# Mutating an antibody Fv against a CSD domain-containing protein

A lysine stands out on a loop of the target, a bacterial CSD domain-containing protein, where both chains of the starting antibody meet it. The site also includes strands bearing phenylalanines and a short stretch of helix.

Target sequence: MATQSGTVKWFNAERGFGFVVPDDDGADLLVERVDLLEQRDDRLLRQGRRVDFEVVVGAKGPQARRVRRPVDSLDGECFG

Starting Fv: VH: QITLKESGPTLVKPTQTLTLTCTFSGFSLDEGGVGVSWIRQPPGKALEWLASILWNDYKGYNPSLKSRLTVTKDTSKNQVVLTMTNMDPVDTATYYCARADYEGFDYWGQGTLVTVSS VL: DIQMTQSPSSLSTSVGDRVTITCRASQDISIYLAWYQQKPGKAPKLLIYDADKLQSGVASRFSGSGSGTDFTFTISSLQPEDVATYFCQQGYIYPSTFGQGTKLEIK

Structure prediction before any mutation:
Amino acid sequence: MATQSGTVKWFNAERGFGFVVPDDDGADLLVERVDLLEQRDDRLLRQGRRVDFEVVVGAKGPQARRVRRPVDSLDGECFG
Amino acid sequence: QITLKESGPTLVKPTQTLTLTCTFSGFSLDEGGVGVSWIRQPPGKALEWLASILWNDYKGYNPSLKSRLTVTKDTSKNQVVLTMTNMDPVDTATYYCARADYEGFDYWGQGTLVTVSS
Amino acid sequence: DIQMTQSPSSLSTSVGDRVTITCRASQDISIYLAWYQQKPGKAPKLLIYDADKLQSGVASRFSGSGSGTDFTFTISSLQPEDVATYFCQQGYIYPSTFGQGTKLEIK
């Protein structure tokens, strides 16, 4: 339930999954398209994008769920 | 081709420690997104997930058995080892190892029946 | 822990019939549900993952649907080789849990 933040490592659009590197030195987190808050926002998952999420550990390992743009993304606008 | 095979003792006495080895081929446990899981099935009963170890060394354990379970891997040998302490006749089951992937448990070993009796 | 309840527990039907098995989760598991087939003396075989996606190499007569708490597995036309026990499994959160199974037989 606590919001965490991290950076998209990569996302495979054909398979619909990828990984996020959490800011807190935790293990890489699986992210699946179904767990995006806006499921059609493919640009959210480009390499290097900042994201907010909750962490849940399931059968596929640690996952980022409810993945979304950071609350303050309007402030910090150089996406690489 | 992907294969997994369980090895270890088939008969164990109560209170002893069971050690099972999963030897696999056709994939590496250092590849992103995969893991190996241990699942058991008592005769005529439902499958029970025991433990998983992932490519990034994350380890998950069934909370009801956590104090009794240890899972480790040796990526260079393509092996995963399960240790279960204080065995009891109720632990008699077929023990499987399976590859965990984004598609679920997609490849399974043949299973090994472990009988716990005096 | 998330309890998975399958129904029916057993089913006897004829070759060519449509088979439907249901699985209910005790809480919302999104789409993180898989279906397995297990024949006597054999390991389970994955058929359906993420509720409705067919595993590679699995016959198209097998299908799944549902999300949230209610899930359905269907065999569109039963074949003799489909005699087996079928299990659902949630992968939403540890501990991963399985249904008790549905034993399918041919009359």
């Amino acid at each position: 339930m606590a919001t965490q933040s991290g950076t998209v490592k990569w996302f495979n659009a054909e398979r619909g999954f990828g990984f996020v590197v959490p800011d807190d030195d935790g293990a890489d987190l699986l992210v699946e398209r179904v767990d995006l808050l806006e499921q059609r926002d493919d640009r959210l998952l480009r390499q290097g994008r900042r994201v907010d999420f909750e962490v849940v550990v399931g059968a596929k390992g640690p996952q980022a769920r409810r993945v979304r743009r950071p609350v303050d993304s309007l402030d910090g606008e150089c996406f690489g | 081709q992907i294969t997994l095979k369980e090895s270890g003792p088939t008969l164990v006495k109560p209170t002893q420690t069971l050690t099972l080895t999963c030897t696999f081929s056709g994939f590496s446990l250092d590849e992103g997104g995969v893991g190996v899981s241990w699942i058991r099935q008592p005769p005529g009963k439902a499958l029970e997930w025991l433990a998983s170890i992932l490519w990034n060394d994350y380890k998950g354990y069934n909370p009801s058995l956590k104090s009794r379970l240890t899972v480790t891997k040796d990526t260079s040998k393509n092996q995963v080892v399960l240790t279960m302490t204080n065995m009891d006749p109720v632990d008699t089951a077929t023990y499987y190892c399976a590859r965990a992937d984004y598609e679920g448990f997609d490849y399974w070993g043949q299973g090994t029946l472990v009988t716990v009796s005096s | 822990d998330i309890q998975m309840t399958q129904s029916p527990s057993s089913l006897s039907t004829s070759v060519g019939d449509r088979v439907t098995i249901t699985c209910r989760a005790s809480q919302d598991i999104s789409i993180y549900l898989a279906w397995y087939q297990q024949k006597p003396g054999k390991a389970p075989k994955l058929l359906i993952y993420d509720a409705d996606k067919l595993q590679s190499g699995v016959a198209s007569r097998f299908s799944g649907s549902g999300s949230g708490t209610d899930f359905t597995f269907t065999i569109s036309s039963l074949q003799p080789e489909d005699v087996a026990t079928y299990f659902c499994q949630q992968g939403y959160i540890y501990p991963s849990t399985f249904g008790q199974g549905t034993k399918l037989e041919i009359k």

All structures and outcomes here are computed, and none has been confirmed by experiment. Numbering runs sequentially along each chain. Binder residues are marked VH or VL, and each mutant is made from and compared with the working design, the best so far.

## VH Y102→V + VL Y92→D

Q: Would this mutant bind more weakly than the starting design, or more strongly?

A: More weakly, by prediction. In CDR-H3, VH Y102 lies against target F17, F19 and L30, with a backbone hydrogen bond to K60. In CDR-L3, VL Y92 rests on target R65. The mutant cannot be placed reliably, and either lost ring could be responsible.

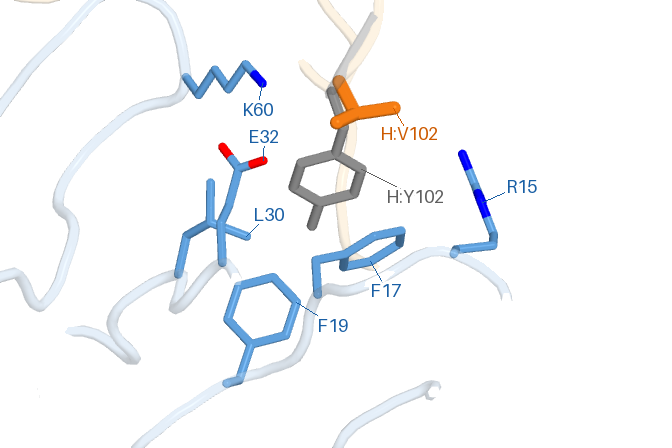
VH Y102→V overlaid on the earlier pose, with the old side chain gray, the new one orange, and target residues including F17, F19 and L30 blue. Only one of the repeated predictions is pictured each time, with dashes for its possible hydrogen bonds; some don't hold up in repeat predictions, and the text doesn't count them.

## VL Y32→Q

Q: Does VL Y32→Q favor binding or disfavor it?

A: It is predicted to disfavor it. This CDR-L1 tyrosine touches target E32, V34, D35 and K60 and hydrogen-bonds to D35 and Q63. Glutamine yields no dependable pose. It can form hydrogen bonds too, but probably lacks the ring's reach and broad surface.

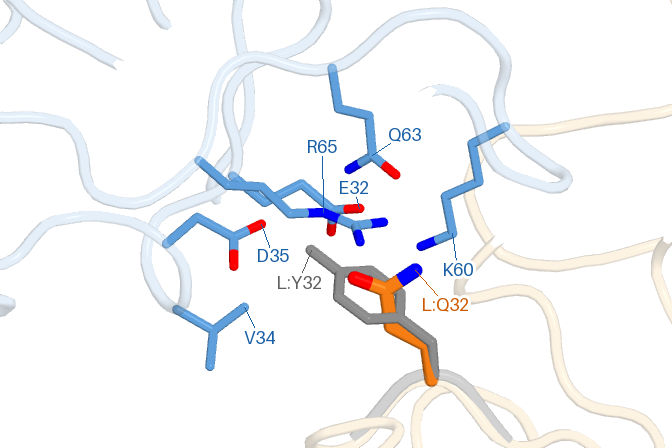
VL Y32→Q overlaid on the earlier pose, near target E32, D35 and Q63.

## VL G91→A

Q: Compare VL G91→A with the working design: which binds more tightly?

A: The working design, as modelled. VL G91 in CDR-L3 hydrogen-bonds to target A59, backbone to backbone. With alanine, the binding arrangement is uncertain. So close an approach may leave little room for a side chain.

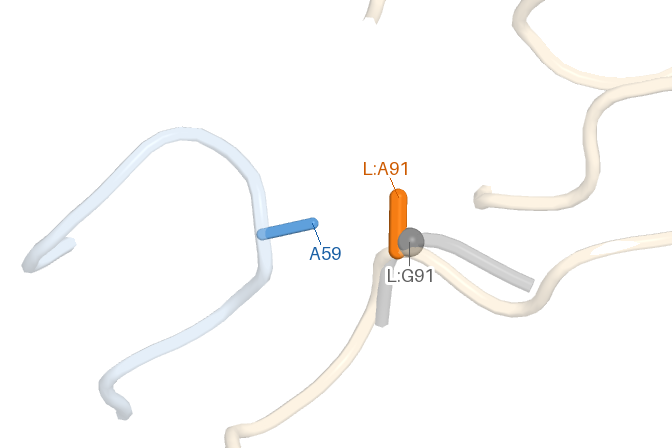
VL G91→A beside target A59.

## VL I31→M + VL I93→F

Q: Say we build in both mutations. Gain, loss, or no real change in binding?

A: A predicted loss. VL I31 in CDR-L1 meets target V34, and VL I93 in CDR-L3 meets target V56. The replacements stay hydrophobic but may fit these valines less well. No trustworthy pose emerges, and their effects cannot be separated.

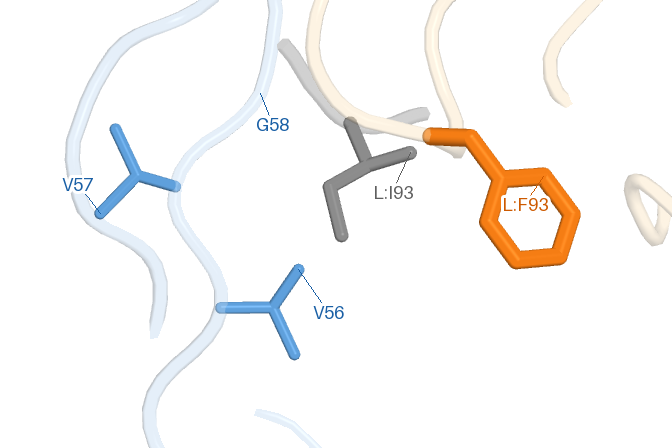
VL I93→F overlaid on the earlier pose, near target V56, V57 and G58.

## VL S96→V

Q: Would VL S96→V bind more weakly than the working design, or more strongly?

A: More strongly, the prediction says. Serine at this CDR-L3 position only grazes target A59, whereas valine packs against it. A nonpolar branch plausibly suits alanine's methyl group better than a hydroxyl does. VL V96 joins the working design.

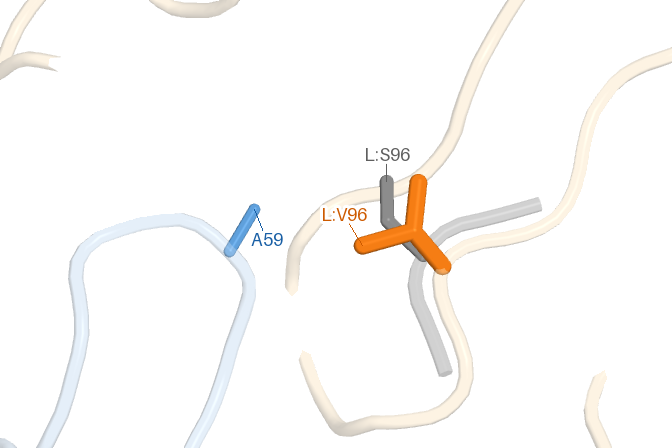
VL S96→V beside target A59.

## VH Y102→P

Q: Does VH Y102→P favor binding or disfavor it?

A: Neither, it seems from the prediction. Proline keeps the backbone hydrogen bond to target K60 but gives up the packing on F17, F19 and L30. VL Y32 also loses a hydrogen bond to target E32. The contacts do not explain why this costs so little, though the backbone bond may matter more than the ring. Tyrosine stays.

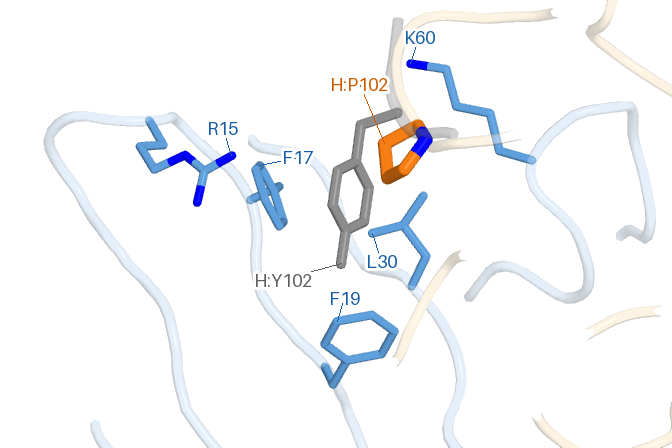
VH Y102→P with target F17, F19, L30 and K60.

## VL V96→A

Q: Which binds more tightly, the VL V96→A mutant or the working design?

A: The working design, by a wide predicted margin. Alanine removes the branches with which valine reaches target A59, and the complex is no longer modelled with confidence. Together with the serine result, this suggests that the position needs enough nonpolar bulk.

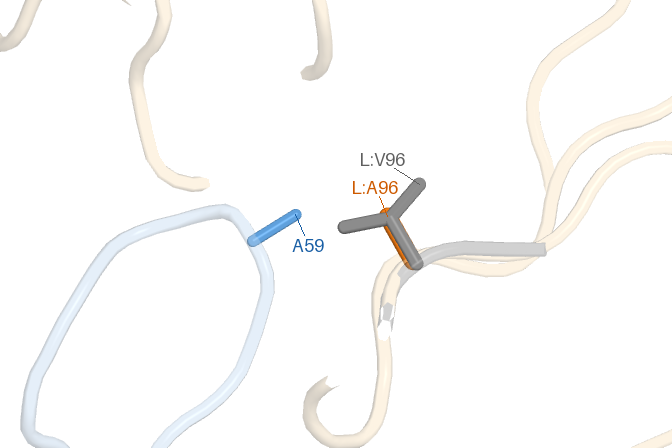
VL V96→A overlaid on the earlier pose, beside target A59.

## VL Y32→T

Q: Say we introduce VL Y32→T. Gain, loss, or no real change?

A: A large computed loss. In the working design, this tyrosine hydrogen-bonds to target E32, D35 and Q63, and its packing extends to V34, K60 and R65. Threonine gives no reliable pose. It retains a hydroxyl, but presumably holds it too near the backbone to reach those partners.

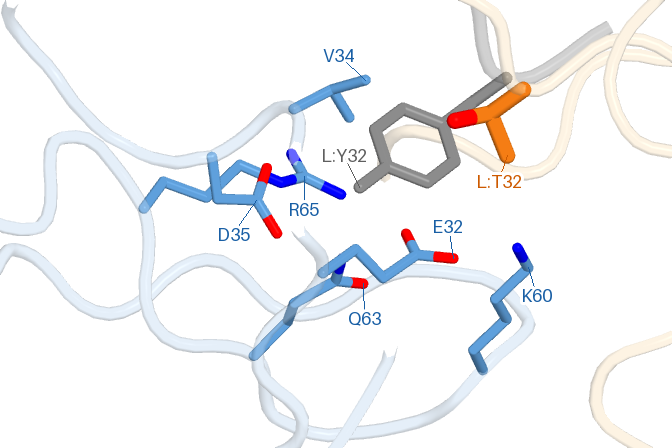
VL Y32→T among target E32, V34, D35 and Q63.

## VL Y92→A

Q: Would VL Y92→A weaken binding or strengthen it?

A: It is expected to weaken it greatly. VL Y92 lies against target R65 and makes a backbone hydrogen bond to it. The mutant's placement is unresolved. Alanine could in principle keep a backbone bond, so the missing ring is the likelier cause.

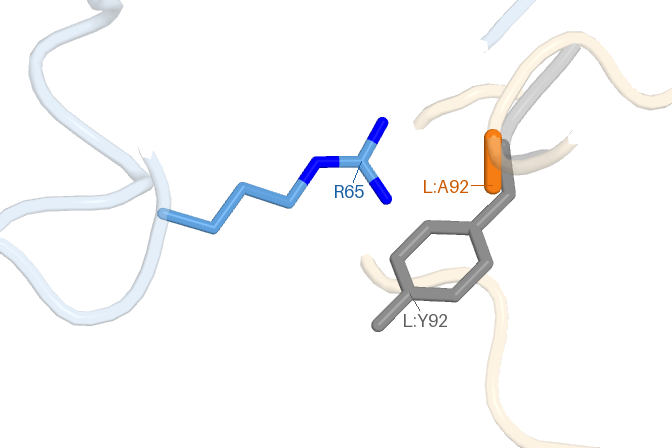
VL Y92→A beside target R65.

## VL G91→T

Q: Does VL G91→T favor binding or disfavor it?

A: It disfavors it in the model. Threonine preserves the backbone hydrogen bond with target A59 and even adds packing there, so the contacts alone do not account for the drop. Since alanine also fares worse, the loop may depend on glycine's small size or backbone freedom.

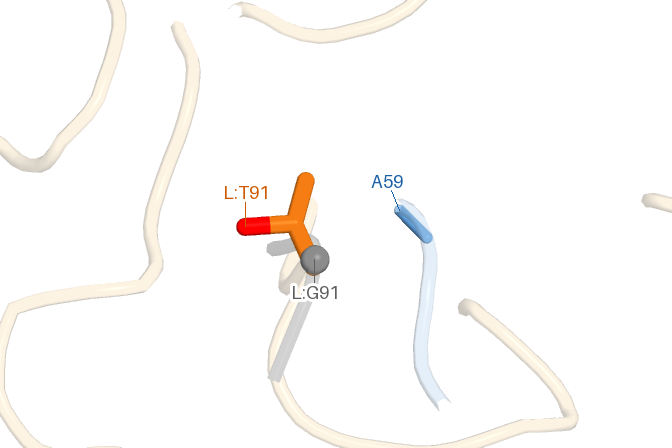
VL G91→T beside target A59.

## VH Y102→F + VL Y32→G

Q: Compare this double mutant with the working design: which binds more tightly?

A: The working design is predicted to, by far. Phenylalanine keeps the ring that faces target F17, F19 and L30, while glycine removes the whole side chain serving target E32, D35 and Q63. No convincing pose results. The earlier single mutants cast suspicion on VL Y32→G, though this pair does not isolate it.

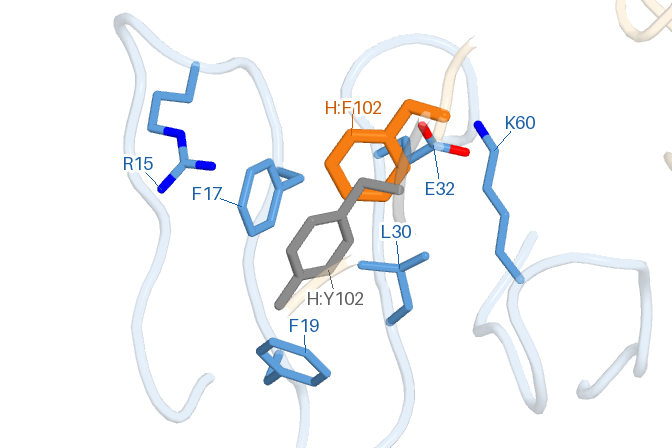
VH Y102→F with target F17, F19, L30 and E32.

## VH A100→I

Q: Say we put VH A100→I into the binder. Gain, loss, or no real change?

A: A predicted gain. Alanine in CDR-H3 hardly reaches target A59, but isoleucine settles against both A59 and K60. Lysine has a long hydrocarbon stem below its charge, which probably offers a good surface for a larger nonpolar neighbor. VH I100 is carried forward alongside VL V96.

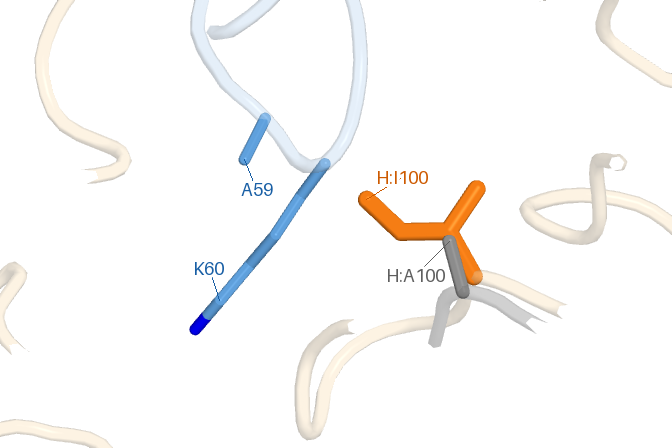
VH A100→I beside target A59 and K60.

## VL Y92→F

Q: Would VL Y92→F bind more weakly than the working design, or more strongly?

A: Probably neither, as the predictions are roughly equal. Phenylalanine keeps the packing and backbone hydrogen bond with target R65, although VL Y32 loses touch with target K60. Set beside the alanine result, this suggests that the ring matters and its hydroxyl is dispensable. The working design keeps tyrosine.

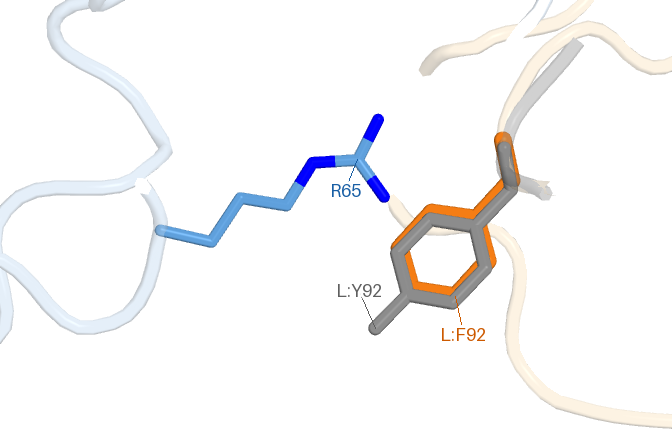
VL Y92→F beside target R65.

## VH I100→L + VL Y32→I

Q: Does this pair favor binding or disfavor it?

A: It strongly disfavors it, as computed. VH L100 still meets target K60 but no longer A59. VL I32 merely brushes target V34 and R65, with none of tyrosine's hydrogen bonds. Elsewhere, VL D50 loses its salt bridge to target K60, and VL Y94 gains contact with target A59. Losing the tyrosine is a plausible cause, but leucine may contribute.

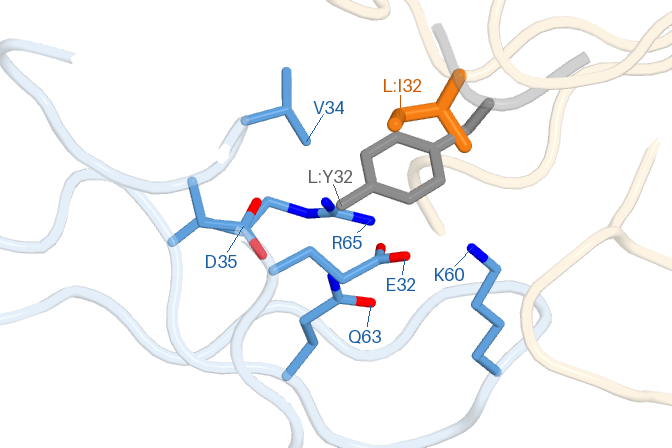
VL Y32→I among target E32, V34, D35, Q63 and R65.

## VH G32→I + VH G33→I

Q: Set this mutant against the working design: which binds more tightly?

A: The mutant, according to the prediction. In CDR-H1, VH G32 has no consistent contact, and VH G33 only skims target F19. Now VH I32 rests on target F19, and VH I33 on target F17 and L30. VH Y102 gains packing and a hydrogen bond with target E32, and VL Y94 picks up target A59. Target K60 loses its contact with VL Y32 and its salt bridge with VL D50. Covering the hydrophobic patch probably helps outweigh those losses, though neither isoleucine can be credited alone. Both are kept.

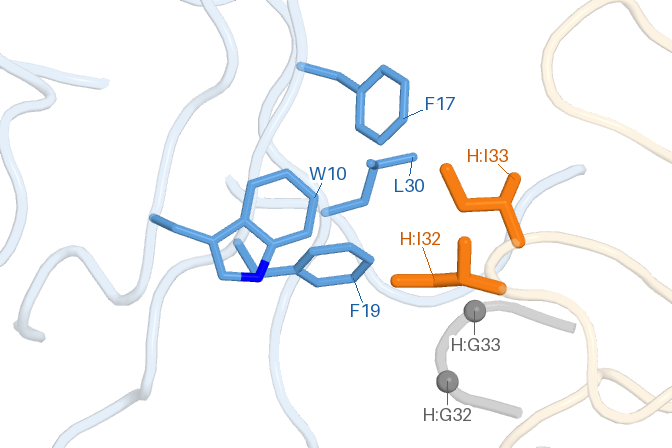
VH G32→I + VH G33→I with target W10, F17, F19 and L30.

## The resulting design

The best design overall carries VH G32→I + VH G33→I + VH A100→I + VL S96→V. It is predicted to bind far better than the start, with a confidently modelled interface.

Final Fv: VH: QITLKESGPTLVKPTQTLTLTCTFSGFSLDEIIVGVSWIRQPPGKALEWLASILWNDYKGYNPSLKSRLTVTKDTSKNQVVLTMTNMDPVDTATYYCARIDYEGFDYWGQGTLVTVSS VL: DIQMTQSPSSLSTSVGDRVTITCRASQDISIYLAWYQQKPGKAPKLLIYDADKLQSGVASRFSGSGSGTDFTFTISSLQPEDVATYFCQQGYIYPVTFGQGTKLEIK

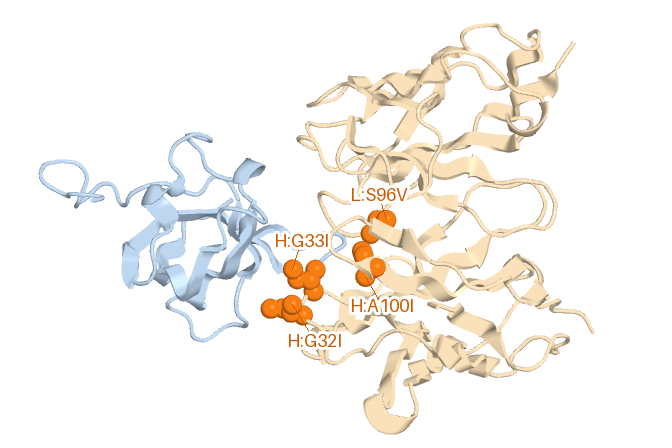
The whole final complex, with the target pale blue, the binder pale orange, and side chains that differ from the start as orange spheres.

## What this target wants from a binder

The predictions favor branched nonpolar side chains in two areas: VL V96 and VH I100 against the target loop bearing A59 and K60, and the VH I32 and VH I33 pair over target F17, F19 and L30.

They also favor tyrosine at VL 32 to reach target E32, D35 and Q63, an aromatic ring at VL 92 against target R65, and glycine at VL 91 where the backbones meet. VH 102 appears more tolerant, at least before the CDR-H1 mutations, since proline scarcely changes the outcome while keeping the backbone bond to target K60.

They argue against shrinking VL 96, removing the ring at VL 32 or VL 92, adding a side chain at VL 91, or combining VL I31→M with VL I93→F.